The site on YneQ poses a mixed chemical problem: a binder has to cover aromatic side chains, pair with exposed loop backbone and accommodate a border of mostly positive charges. Structures and outcomes here are computed rather than measured, with each effect judged by comparing predicted interfaces.

Target sequence: MKKMAFGVQREELIAFKKKAEQGEVALLTHYWLDDRFPNSKTVTKAASADIEALKRWGRKYHLPENYIDYGHKDLPHYDLFGDIQLKILEEEGKWDQIDRFHLRGDTE

Starting minibinder, 69 residues: QLTFQEAQRAIWDIMMEMEDPRALEEIHLDSQAEFGVTSEEVARLSAERARGLLAAIQRRVAEWERRNQ

The two are predicted to dock like this:
Amino acid sequence: MKKMAFGVQREELIAFKKKAEQGEVALLTHYWLDDRFPNSKTVTKAASADIEALKRWGRKYHLPENYIDYGHKDLPHYDLFGDIQLKILEEEGKWDQIDRFHLRGDTE
Amino acid sequence: QLTFQEAQRAIWDIMMEMEDPRALEEIHLDSQAEFGVTSEEVARLSAERARGLLAAIQRRVAEWERRNQ
């Protein structure tokens, strides 16, 4: 199995981008250090090119619209860290991502 | 010189910009192999090593572009 930087598999990244470009909300977890969240080693991006779909999705999880990041080379997305990251991945049934990045009770 | 955060972002942005699935693999995987890093180690690199990895990735992008002219 081929993994690129940040723990992302090539096919996974391609599928994430395609789903988000089509206007669905796509979820991708990867290694990432952010100074705002010094205890987190990962982020989950929830992305969609359809801004209204992304806002509706965010309301389900009480995520304010003004948290949406439009910057850089990413599609519009929420950045999810910590407890809300895990909660959302669980509710969306993303068990493979939870397990691969050891988000549930990992003592590493 | 770039900080770790700037290098991390630049490496990610190059990965996101690549449209060719083969290019993603050859550029990123080969650069990681050259530097002897695993995929998860990128987020743990020193700023100096992250800059080195970025430079290797940028060189391979240039090589890829020449090969596909």

Binder helix 1 lays Q8, I11, W12 and M15 against target F6, with W12 also reaching target H30, W32, K45 and D74. Helix 2 faces target M4 and R10, while helix 3 meets target A5, F6 and Y31. Residues belong to the binder unless marked as the target's. Each step is made on the current lead, initially the starting design, and compared with it.

With M18R, the modelled interaction gets much weaker. M18 sits in a loop and only grazes target K17, and arginine finds no lasting partner. E19 gains a salt bridge to target K17, but Q5 and S39 lose hydrogen bonds to the target backbone, suggesting that the loop influences how the helices sit.

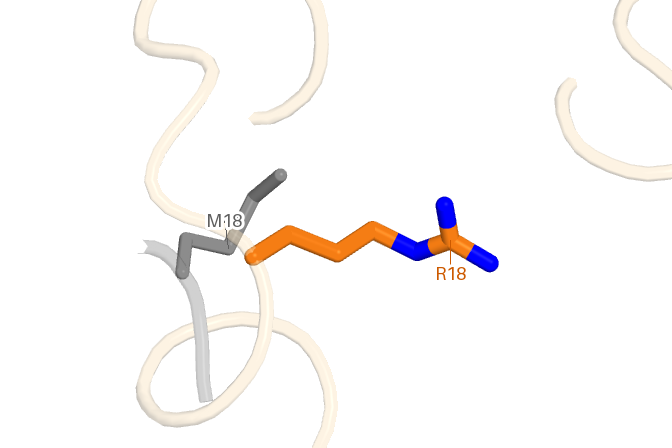
M18R, with no target residue near enough to draw; close-ups show the old side chain in gray, the new one in orange and target residues in blue. Only one of the repeated predictions is pictured each time, with dashes for its possible hydrogen bonds; the text counts only contacts that most of the models share.

Q5S/E40D leaves predicted affinity about the same and is not kept. In helix 1, serine gives up glutamine's contacts with target L33 and D35, while in helix 3 aspartate still reaches target Y31. The Q5 contacts appear dispensable in this combination.

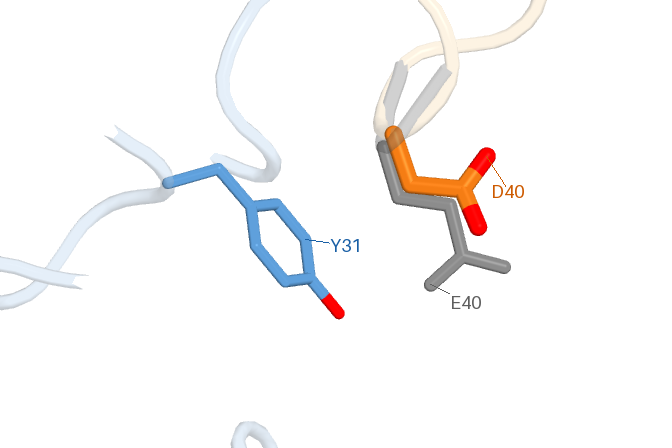
E40D beside target Y31.

L24R/E25I, in helix 2, is expected to hurt. Arginine loses leucine's packing against target M4 and R10, and isoleucine touches target R10 but cannot replace the salt bridge. The pose shifts, plausibly because the pair makes the binder more positive beside a target arginine.

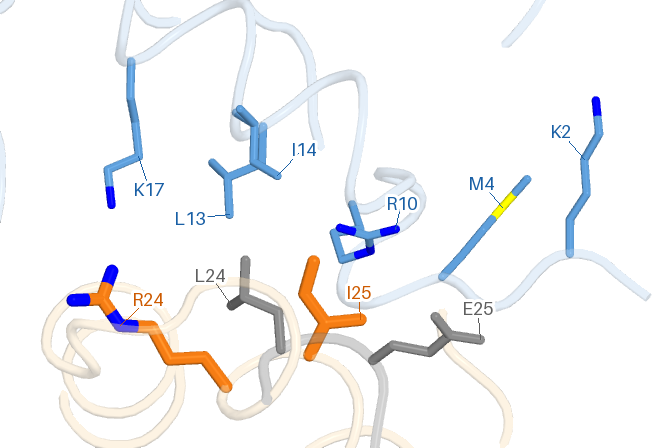
L24R/E25I with target K2, M4, R10, L13, I14 and K17.

Predicted affinity is lower for F4V/E25A. Valine in helix 1 loses phenylalanine's contact with target L33, and alanine removes the salt bridge to target R10. New contacts from W12 to target V8 and L28 evidently do not compensate, though the cost cannot be assigned to either mutation.

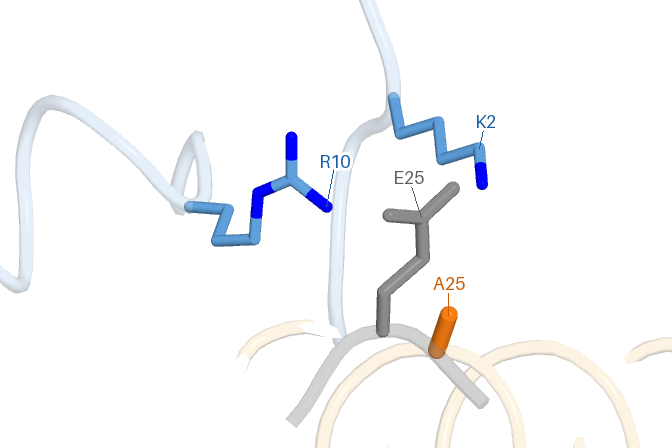
E25A near target K2 and R10.

The D13Q/S39M variant is predicted to bind more weakly. Position 13 in helix 1 lets go of target K73. In helix 3, methionine still touches target A5 but loses serine's backbone hydrogen bond with target F6, perhaps because its bulk prevents a close approach. R9 and W12 also lose their polar links to target D74.

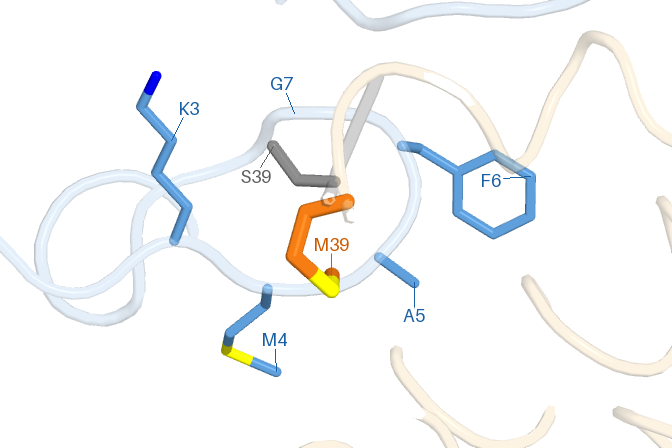
S39M along target K3 to G7.

F4M/H28R is expected to reduce affinity. H28 in helix 2 only brushes target A5, whereas arginine lies against target K3 and M4 and hydrogen-bonds to the former's backbone. Meanwhile, position 4 leaves target L33, V42 leaves target A5, and like charges approach elsewhere. Extra contacts at one position need not improve the whole interface.

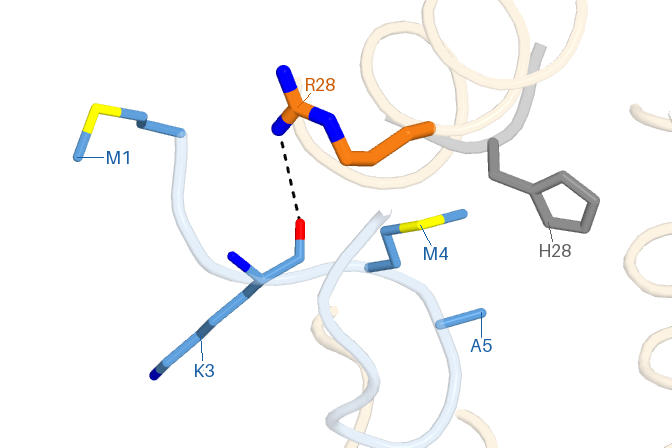
H28R with target M1, K3, M4 and A5.

For M16R/A43R, predicted affinity is far lower. M16 in helix 1 normally rests against target K17, and A43 in helix 3 against target Y31, but the variant cannot be placed reliably. Charge repulsion at the first position and crowding at the second are both possible causes.

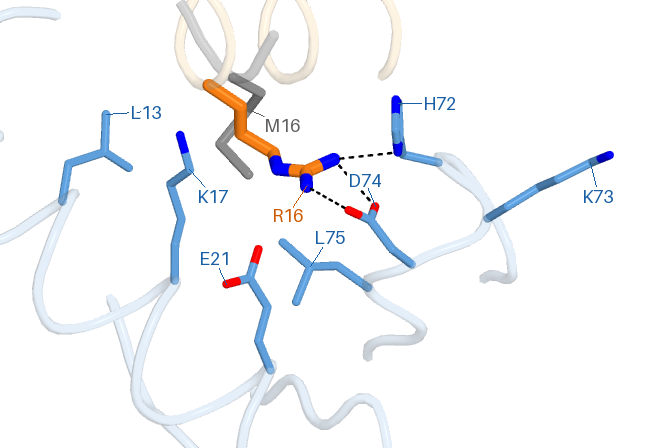
M16R among target residues including L13, K17, K73 and L75.

I11W/E25Y makes the modelled interaction much weaker. No dependable binding arrangement emerges, so new contacts cannot be read. Tryptophan may be too large where I11 meets target F6, and tyrosine lacks the charge that pairs E25 with target R10.

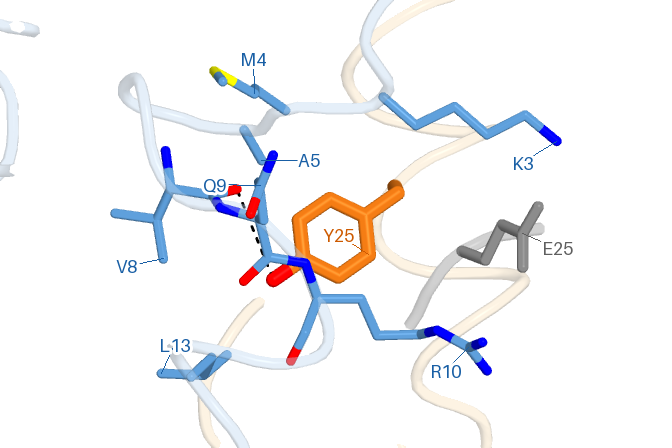
E25Y with target residues including M4, V8, R10 and L13.

R9K is expected to enhance affinity, and this variant becomes the current lead. In helix 1, lysine retains the salt bridge to target D74 while shedding arginine's contacts with target W32 and H72. Either positive side chain suits an aspartate, and the contacts do not explain the gain.

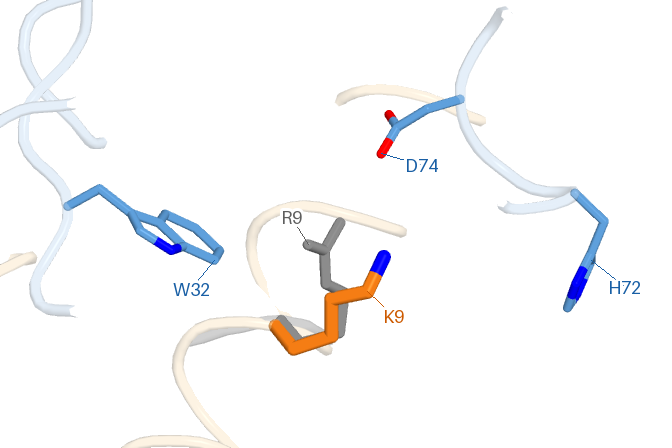
R9K with target W32, H72 and D74.

Adding F4Q/I14V gives a design predicted to bind much more tightly, and both mutations join R9K in the current lead. Glutamine drops the contact with target L33, while position 14 in helix 1 has no lasting target contact before or after. M15 gains contacts with target A5 and V8, so the helix may settle differently, but neither mutation can be credited alone.

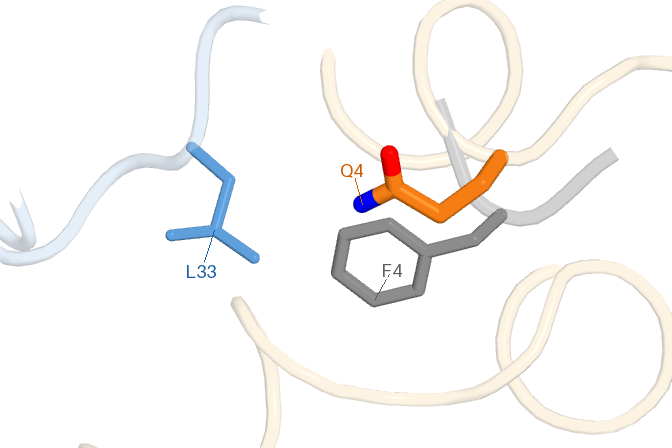
F4Q near target L33.

S46T makes little difference to predicted affinity and is set aside. Neither serine nor threonine at this loop position engages the target, although M15 trades target A5 for target M4 and F6.

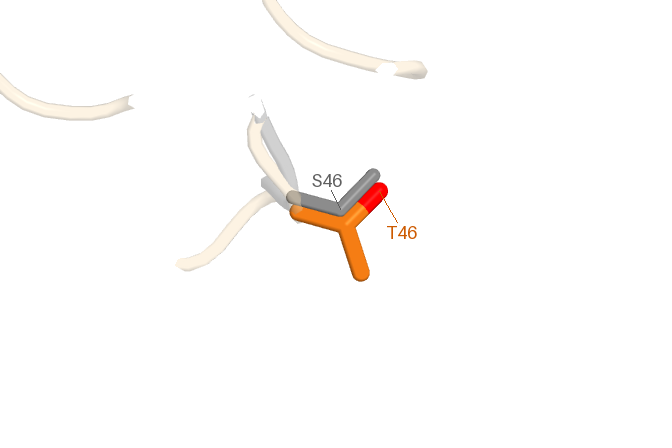
S46T, with no target residue close enough to show.

The modelled interaction gets weaker with S31T. This helix 2 position makes no stable target contact in either form, but H28 loses the packing and hydrogen bond it now has with target A5, and R22 leaves target R10. Threonine branches close to the backbone and suits helices poorly, which may disturb these neighbours.

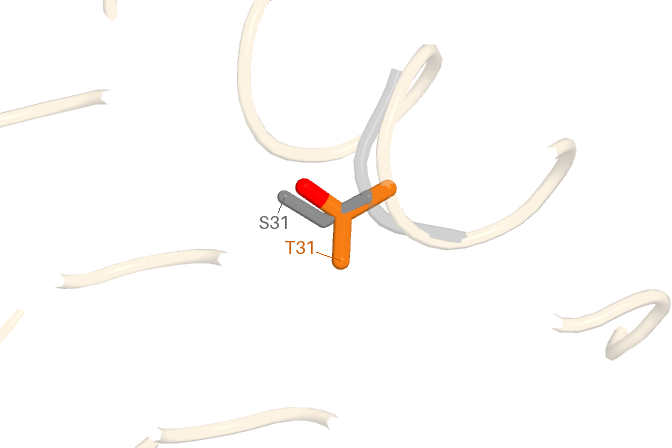
S31T, with no target residue in drawing range.

E6Q is expected to be neutral and is not carried forward. Neither side chain holds on to the target from this helix 1 position, and other contacts are unchanged, so its charge seems unimportant.

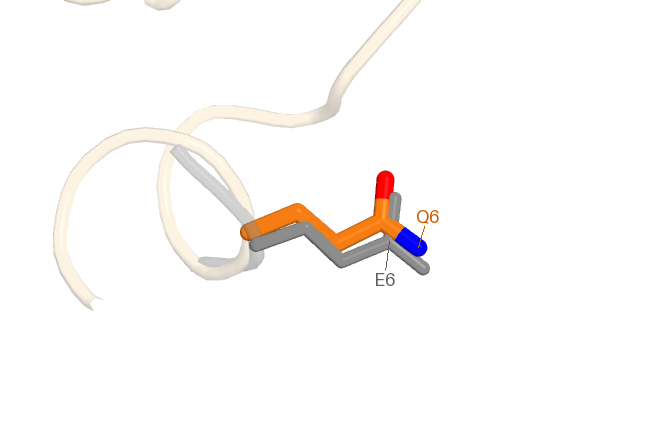
E6Q, with no target residue near enough to appear.

R44Q/I57A is expected to hurt substantially. Position 44 in helix 3 only skims target L33 either way, and position 57 in helix 4 lies outside the interface. Even so, R22 and E25 lose packing against target R10, and H28 loses its hydrogen bond to target A5, pointing to an indirect effect.

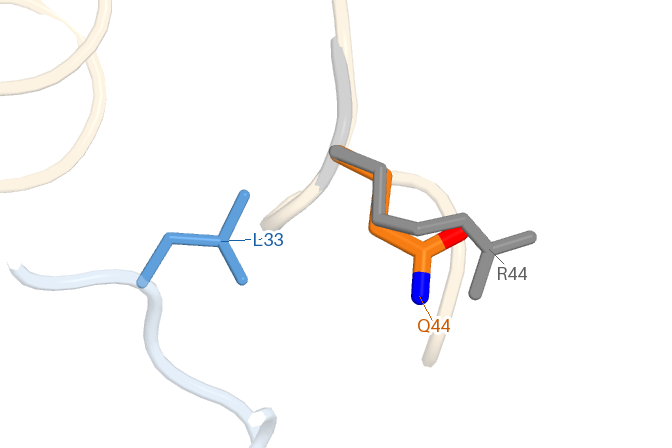
R44Q beside target L33.

With I57A alone, predicted affinity is far lower, so this mutation suffices for a loss like that of the previous step. Neither residue contacts the target, yet M15, R22 and E25 lose packing against target V8, R10 and M4, respectively. Isoleucine probably supports the binder's fold in a way that the small alanine cannot.

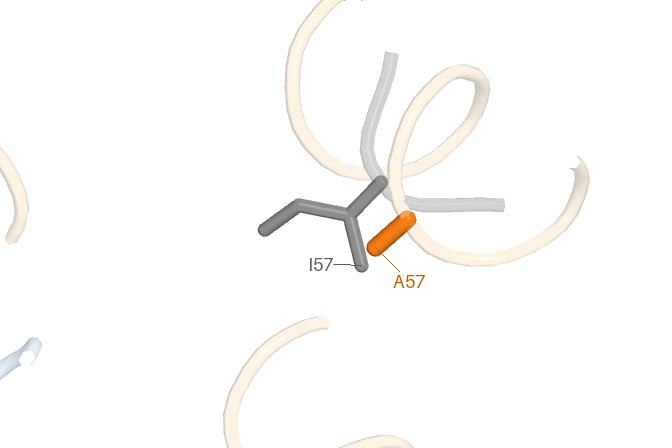
I57A, with no target residue close enough to draw.

The H28G/S39Y variant is predicted to bind much more weakly. Glycine removes histidine's contacts with target M4 and A5 and may loosen helix 2. Tyrosine spreads over target K3, A5, G7 and Y31 but forfeits serine's hydrogen bonds to the backbone of target M4, F6 and G7. Bulk appears a poor substitute for close pairing with this loop.

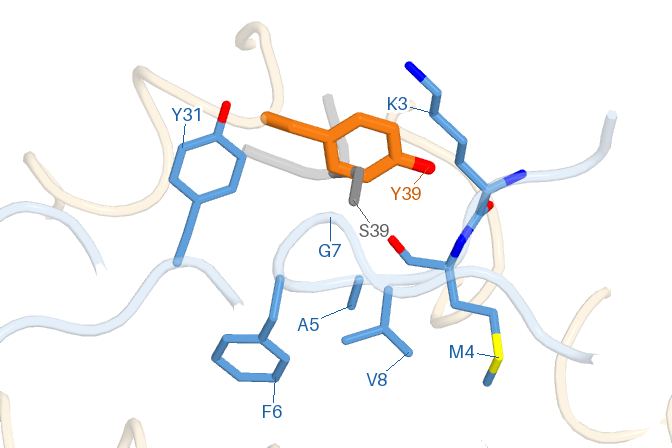
S39Y with target K3 to V8 and Y31.

K9F/L29Q is expected to reduce affinity sharply. Phenylalanine touches target W32 and H72 but cannot form lysine's salt bridge to target D74. Glutamine in helix 2 keeps leucine's contact with target K2, yet neighbouring H28 detaches from target A5. Either change could be responsible.

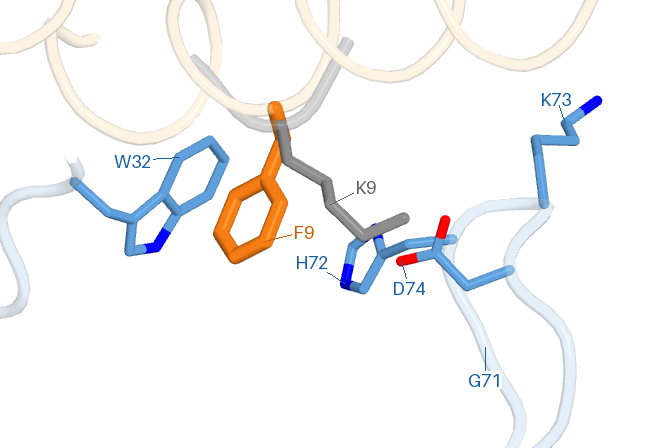
K9F with target W32 and G71 to D74.

The reversion K9R leaves the modelled interaction essentially unchanged, so lysine stays. Both residues now touch target W32 and pair with target D74, with arginine also nearing the positive target K45. The earlier advantage of lysine seems to depend on the surrounding sequence.

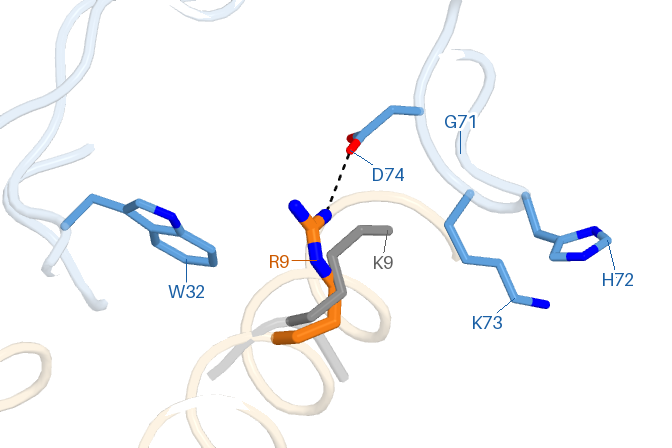
K9R with target W32 and G71 to D74.

Predicted affinity holds about level with K9H/P21N, which is not adopted. Histidine stays against target W32 without the salt bridge to target D74. In helix 2, asparagine preserves proline's contacts with target R10 and I14 and adds a hydrogen bond to target K17. The mutations may offset each other, or the salt bridge may be dispensable.

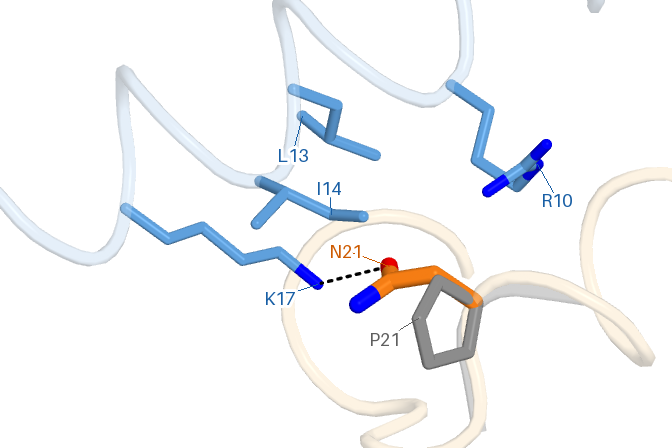
P21N with target R10, L13, I14 and K17.

The best design overall carries F4Q/R9K/I14V and is predicted to bind much more tightly than the start: QLTQQEAQKAIWDVMMEMEDPRALEEIHLDSQAEFGVTSEEVARLSAERARGLLAAIQRRVAEWERRNQ

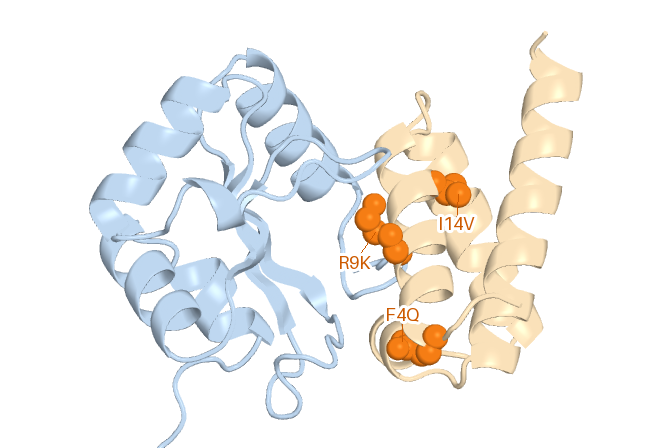
The final complex, with the target pale blue, the binder pale orange and side chains that differ from the start as orange spheres.

The predictions favor a nonpolar face of I11, W12 and M15 over the target patch around F6, L13 and W32, with Q8 bonding to the backbone of target L33 and M16 against target K17. Of these, Q8, W12 and M15 are never varied, so their importance is inferred from contacts. Along the target's N-terminal loop, the preference is for hydrogen-bonding residues: H28, Q32 and a small S39. At the border, E25 complements target R10, E17 pairs with target K73, and lysine or arginine at position 9 suits target D74.

Away from these contacts, the predictions favor Q4 together with V14, serine over threonine at 31, and a bulky hydrophobic I57. They argue against arginine at 18 and, on evidence from paired mutations only, against bulk at 11 or 39, arginine at 16, 24 or 43, and removing the acid at 25.